# Shaping a minibinder against a cupin domain

The target is a cupin domain-containing protein from Bacteroidales.

Target sequence: MSDNDDNLLKTTELIRTDRSWDGVELPDYPQGRPDLVAIKYEIPAGQKLCWHHHPVMNCGILVQGELTIVSEDGTEKVLHEGEAVVEMVGTVHHGENRGTKAVVLYMFYLSQPGLPLSVQHPEVGK

Starting binder sequence: QKFSPEEQAQFKFIRQFAAREGRYGISDEVVRLFRILSEEDREEFRRVMRELMKKGAEGKLTFEELKAFLERMARKAGPGGKPLLEVLAQ

Predicted structure:
Amino acid sequence: MSDNDDNLLKTTELIRTDRSWDGVELPDYPQGRPDLVAIKYEIPAGQKLCWHHHPVMNCGILVQGELTIVSEDGTEKVLHEGEAVVEMVGTVHHGENRGTKAVVLYMFYLSQPGLPLSVQHPEVGK
Amino acid sequence: QKFSPEEQAQFKFIRQFAAREGRYGISDEVVRLFRILSEEDREEFRRVMRELMKKGAEGKLTFEELKAFLERMARKAGPGGKPLLEVLAQ
């Protein structure tokens, strides 16, 4: 590429929202010192993740594969390659890779010191 | 095991309405409660939720009215309703 070539810069807004993917209002930003965490998830084909909820806002982008997010009431969201997502806060869910490719997903958590990124619910689905 | 579209809409309504009050986690405990209710109590739940959702669409539903109904349903389940009562009391 030509160095510093303005013709190569493209910007695309992938998502702008005050709601999670299920249409539910997000909480306000936390007050106090920030604790920002980025996590790369690599989810093998056919794997179902543990049920959990997030006490903090998180959002990200799916860069490979296809992930189905399932809430405890059966509501589903399918994430496709290149799709940004704002995850549910406070609602129990899990991811399922129902496809034939590994899923690669990057998630960014807007947390504060002392808060876990997720709370596990091992009783769900038993 | 699977919930009907109406039941899913009712759970989503609870989740959305509670979120407006800054409350989270209520709908999950409602779903868990619903799984242990008798069919008679499930039918009562569906029937009353239809009425509350109509009130909500008219802007006339308060969180306290929704909370009071959910508390009543939780009490019908005895010990199984305790988690919902606890989250409602927060």

Every structure and binding effect described here is computed, not measured.

## The helices facing target Asp22, Glu72 and Asp73

The first design carries R15Y/R35K. Binder Arg15 forms salt bridges with target Asp22 and Asp73, while binder Arg35 engages the side chain and backbone of target Glu72. Computed binding goes down sharply, and the binder has no reliable placement. Tyrosine cannot replace arginine's charge, a likely cost, though the shorter lysine may also contribute.

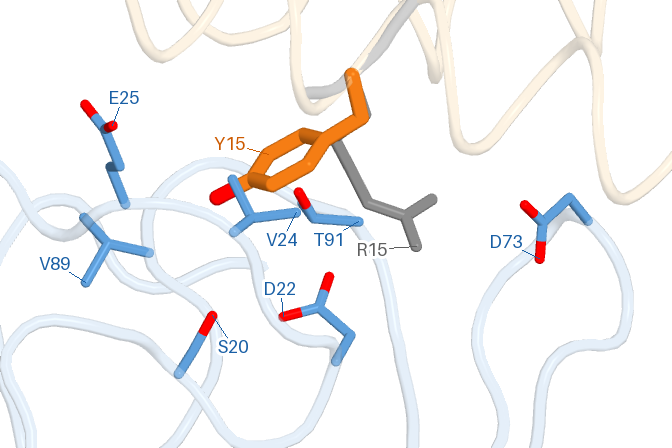
R15Y overlaid on the earlier pose, with the old side chain gray, the new one orange, and target residues including Asp22 and Asp73 blue. Dashes in these pictures mark polar contacts in a single prediction; only those that persist from model to model count as bonds in the text.

F11Q/R15P/A19G/R35K changes the same arginines, along with Phe11, which rests against target Asp73, and Ala19, which grazes target Val24 and Glu25. The set is predicted to destabilize the complex severely, leaving no dependable contacts to inspect. Besides the loss of Arg15's charge, proline and glycine probably weaken the first helix.

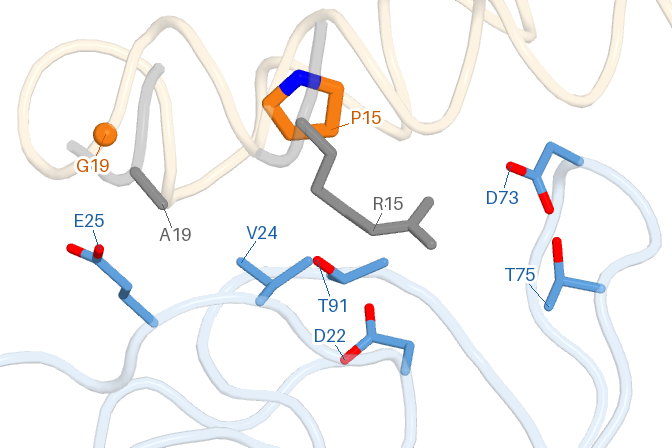
R15P/A19G overlaid on the earlier pose near target Asp22, Val24, Glu25 and Asp73.

R15M/G25P replaces Arg15 together with Gly25, whose backbone hydrogen-bonds to that of target Gly90. This design is predicted to bind far more weakly, with no settled orientation. Methionine is long but cannot form salt bridges, and proline restricts the backbone and lacks an amide hydrogen; either could be responsible.

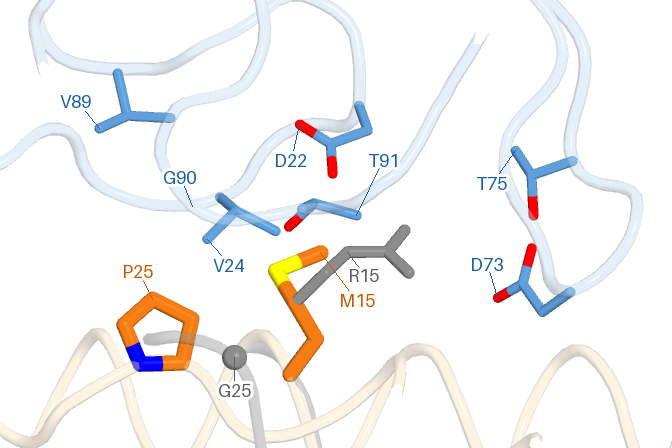
R15M/G25P overlaid on the earlier pose beside target Asp22, Asp73 and Gly90.

V31L/R32E alters the second helix. Binder Val31 lies against target Glu72 and Asp73, and binder Arg32 pairs with target Glu72 and Glu123 while hydrogen-bonding to His121. The modelled interface deteriorates greatly and loses its defined arrangement. A glutamate between acidic residues is plausibly repelled, and the larger leucine may add crowding.

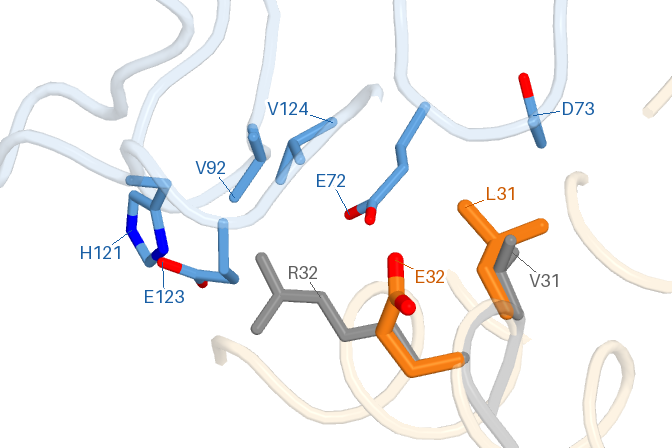
V31L/R32E overlaid on the earlier pose near target Glu72, Asp73, His121 and Glu123.

In F3T/A19E, the binder exchanges Phe3, which touches target Asp73, and Ala19, at the edge of target Val24 and Glu25. The pair is expected to reduce affinity substantially and yields no trustworthy placement. Repulsion between the new glutamate and target Glu25 is one possible cause. The starting design remains the current lead.

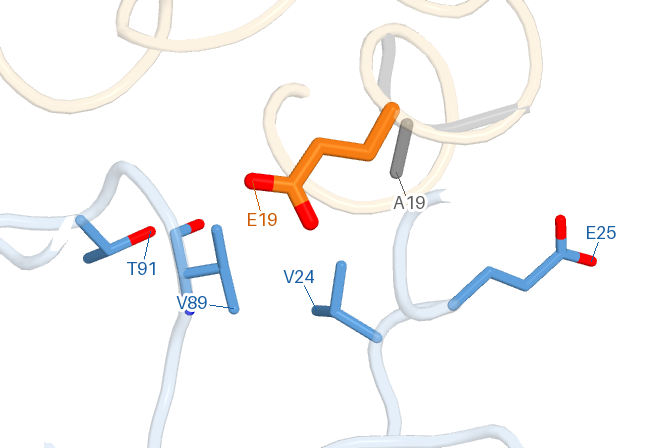
A19E overlaid on the earlier pose next to target Val24 and Glu25.

## The target loops around Pro27 and Val92

Next comes Y24R/D28N. Binder Tyr24 touches target Pro27 and hydrogen-bonds to the backbone of target Glu25. Binder Asp28 bonds to the backbone of target Val92 but sits near the like-charged target Glu72. Computed binding goes up markedly, and this design becomes the current lead.

Arg24 now bonds to the target backbone at Glu25 and Leu26 and lies along Leu26, Pro27 and Val89. Asn28 bonds to the target backbone at Gly90 and Val92. Elsewhere, binder Arg20 gains a salt bridge to target Glu25 while nearing the positive target Arg19, and binder Gly25 and Arg15 lose contact with target Gly90 and Val24, respectively. The amide probably relieves repulsion while preserving hydrogen bonding, and arginine suits an acidic surface, but their contributions cannot be separated.

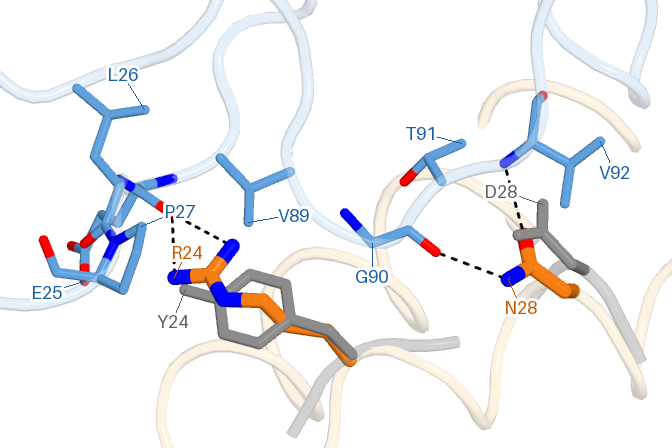
Y24R/D28N with target Glu25, Leu26, Pro27, Val89, Gly90 and Val92.

## The binder's N-terminal region and the acidic patch

F3T/Q8I/K12N/R35K is built on this lead. Binder Phe3 touches target Asp73, while binder Gln8, Lys12 and Arg35 hydrogen-bond to the target backbone at Asp73, Asp22 and Glu72, respectively. The design is predicted to bind much more weakly, and its position is uncertain. Isoleucine's side chain cannot hydrogen-bond, and the shorter Asn12 and Lys35 may fail to reach their partners.

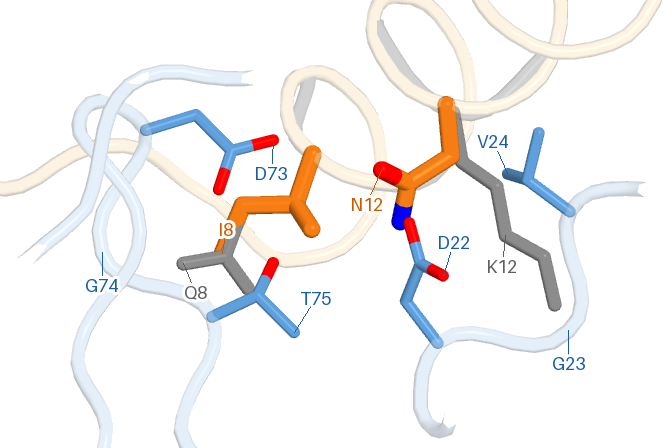
Q8I/K12N overlaid on the earlier pose near target Asp22, Gly23 and Asp73.

F3L/Q8M/R15V/A19R changes binder Phe3, Gln8 and Arg15, all in contact with target Asp73, plus Ala19 beside target Val24. Computed binding goes down steeply, with no clear docking arrangement. As in the other designs replacing Arg15, the missing salt bridges are a reasonable suspect.

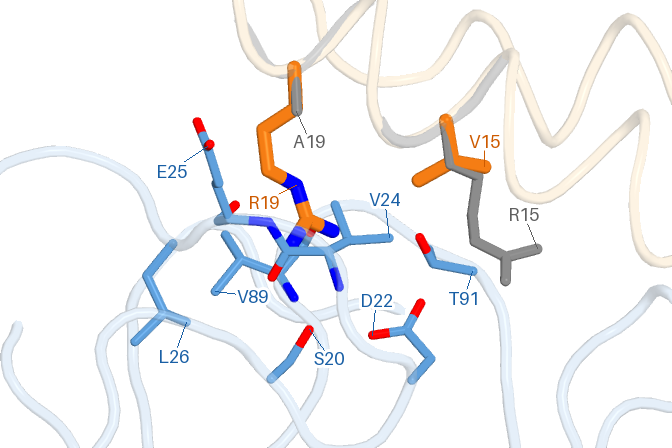
R15V/A19R overlaid on the earlier pose with target Asp22, Val24, Glu25 and Thr91.

F11L/Q16L/A19V/R32M involves binder Phe11 against target Asp73, Gln16 hydrogen-bonded to target Glu25, Ala19 nearby, and Arg32 bridging target Glu72 and Glu123. These substitutions are predicted to destabilize the complex strongly, and no credible placement emerges. Nonpolar side chains at positions 16 and 32 presumably leave the target's carboxylates without partners.

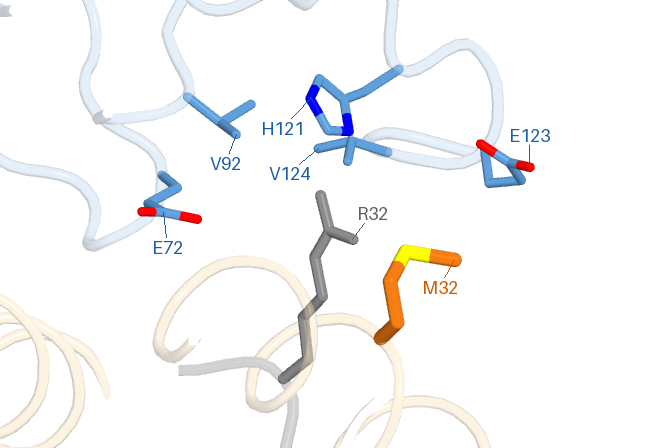
R32M beside target Glu72, His121 and Glu123.

## Positions outside the contact surface

A9E/F34M changes binder Ala9 and Phe34, neither of which consistently touches the target. The modelled interface improves, and both substitutions join the current lead. The new residues make no lasting target contact either, so contacts do not explain the gain.

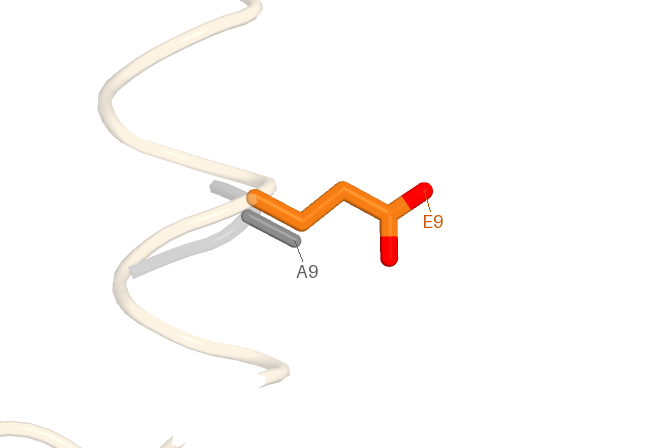
A9E, with no target residue near enough to draw.

G56A/P79E replaces Gly56 in the binder's third helix and Pro79 in its fifth, also without regular target contact. Computed binding is essentially unchanged, and the pair is not kept. Both new side chains stay off the interface, consistent with a neutral result.

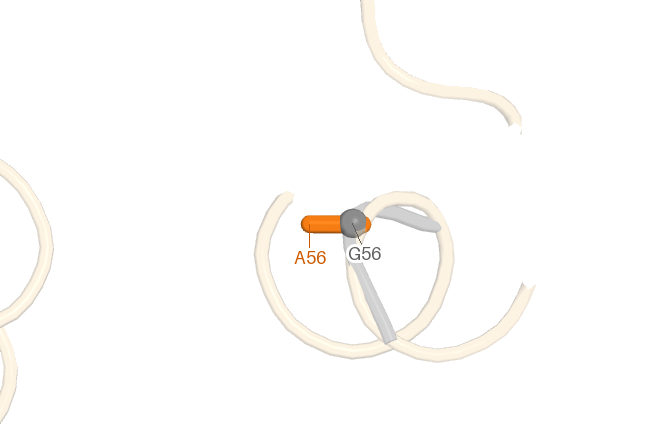
G56A, with no target residue in drawing range.

## Contacts around target Asp73 and the neighbouring loops

N28G/V31I replaces binder Asn28, bonded to the target backbone at Gly90 and Val92, and binder Val31, which rests on target Glu72 and Asp73. The pair is expected to reduce affinity greatly, and the binder cannot be placed reliably. Glycine removes the side-chain amide and may loosen the helix, while isoleucine may be too bulky.

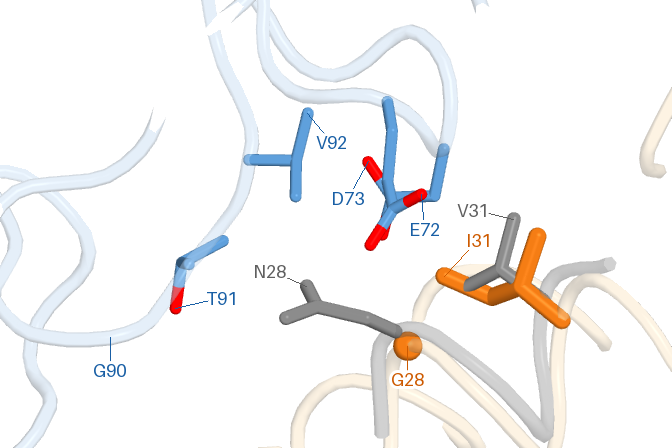
N28G/V31I with target Glu72, Asp73, Gly90 and Val92.

F3N/K12R/P79E/V87E changes binder Phe3, against target Asp73, and Lys12, which bonds to the backbone of target Asp22 and touches Gly23. Binder Pro79 and Val87 have no persistent target partners. The design is predicted to bind more tightly and becomes the current lead.

Asn3 stays against target Asp73 and adds a backbone-to-backbone hydrogen bond with it, whereas Arg12 only brushes target Asp22 and Val24. Binder Lys2 and Gln8 settle against target Gly74 and Asp73, respectively. A closer fit of the N-terminal loop may explain the gain, although no substitution is tested alone.

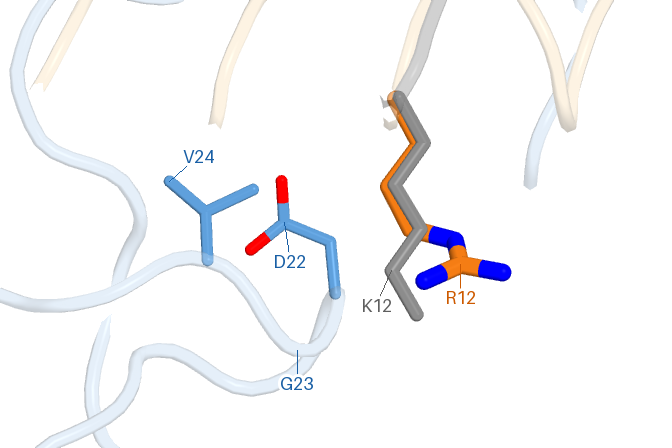
K12R near target Asp22, Gly23 and Val24.

N3H/Q16Y replaces that Asn3 and binder Gln16, which hydrogen-bonds to target Arg19 and Glu25. The modelled interface deteriorates sharply. His3 still touches target Asp73 but lacks the backbone bond, and binder Lys2 leaves target Gly74. Tyr16 shifts to target Gly23, Val24 and the backbone of Asp22, contacts that apparently cannot compensate for those lost.

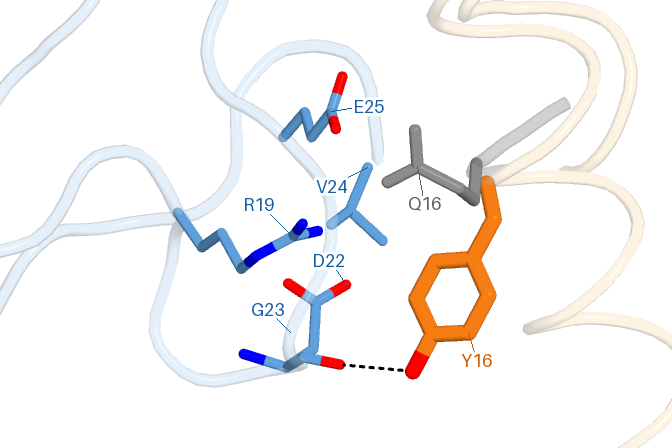
Q16Y among target Arg19, Asp22, Gly23, Val24 and Glu25.

R12W/R15G/Q16W/R32Q exchanges the binder's lightly engaged Arg12, its hydrogen-bonding Gln16, and the salt-bridging Arg15 and Arg32. Computed binding goes down drastically, leaving the bound arrangement unresolved. Stripping positive charge from opposite an acidic surface is a likely cause, perhaps compounded by the bulky tryptophans.

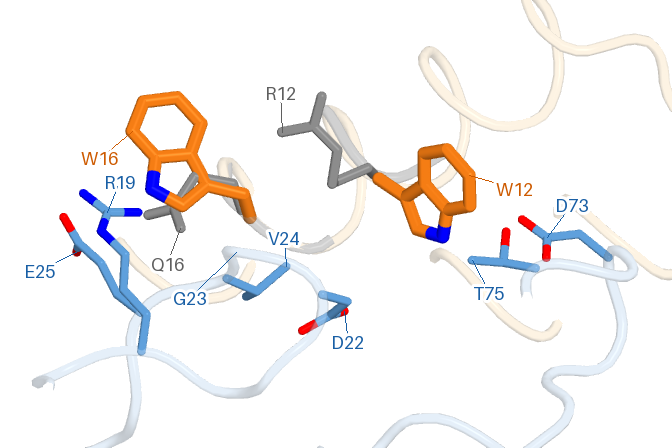
R12W/Q16W overlaid on the earlier pose near target Arg19, Asp22, Glu25 and Asp73.

R24Y/N28Q acts on binder Arg24, which contacts target Glu25, Pro27 and Val89, and binder Asn28, bonded to target Gly90 and Val92. The pair is predicted to destabilize the complex greatly, with no convincing placement. Glutamine retains the amide, but its extra methylene may misalign the hydrogen bonds, while tyrosine gives up arginine's charge and flexibility.

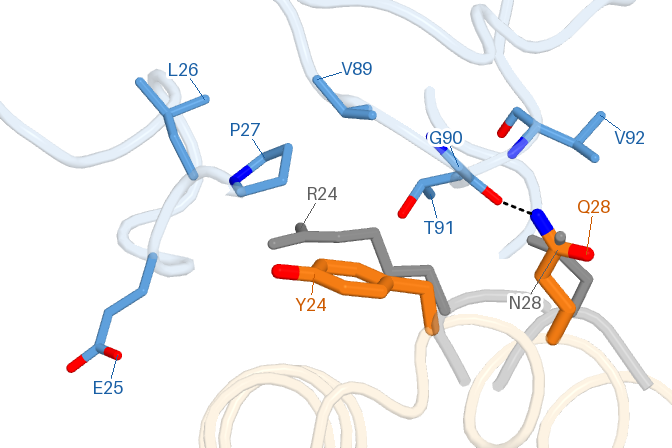
R24Y/N28Q with target Glu25, Pro27, Val89, Gly90 and Val92.

F11R/R24Y combines the same reversion with a change at binder Phe11, which lies on target Asp73. This design is predicted to bind far more weakly. Arg11 touches target Asp73 without forming a salt bridge, and binder Asn3 no longer nestles against that residue. Tyr24 meets target Val89 and Gly90 but misses Pro27 and the Glu25 backbone. Disturbance at either site could account for the decline.

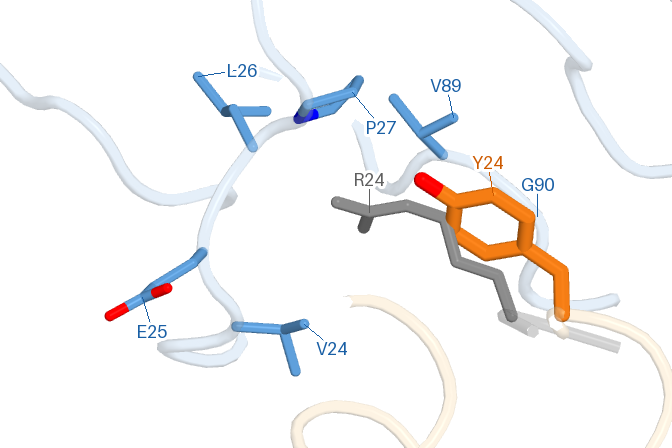
R24Y beside target Glu25, Pro27, Val89 and Gly90.

## The interface as a whole

The best design carries F3N/A9E/K12R/Y24R/D28N/F34M/P79E/V87E. Its interface is modelled with confidence, and it is predicted to bind far more tightly than the starting binder.

Final binder sequence: QKNSPEEQEQFRFIRQFAAREGRRGISNEVVRLMRILSEEDREEFRRVMRELMKKGAEGKLTFEELKAFLERMARKAGEGGKPLLEELAQ

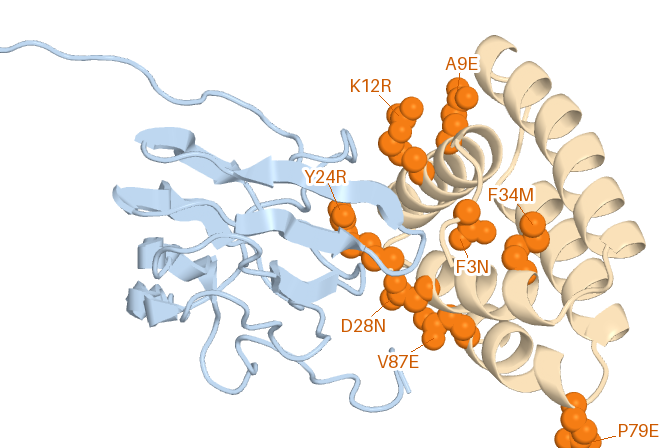
The final complex, with the target pale blue, the binder pale orange, and side chains that differ from the start as orange spheres.

The predictions favor a binder that matches the target's acidic side chains and hydrogen-bonds to its loop backbones. Arginine suits binder position 15, opposite target Asp22 and Asp73, position 32, between target Glu72 and Glu123, and positions 24 and 35, where it reaches the target backbone. Neutral amides suit binder Asn3 and Gln8 beside target Asp73, Gln16 beside target Arg19 and Glu25, and Asn28 beside target Gly90 and Val92. Binder Phe11 and Val31 supply nonpolar packing around target Asp73.

Because the substitutions come in groups, these preferences are inferences. The predictions favor avoiding acidic residues at binder positions 19, 28 and 32, uncharged replacements for the salt-bridging arginines, hydrophobic or aromatic replacements for the amides, and new prolines or glycines in the contacting helices.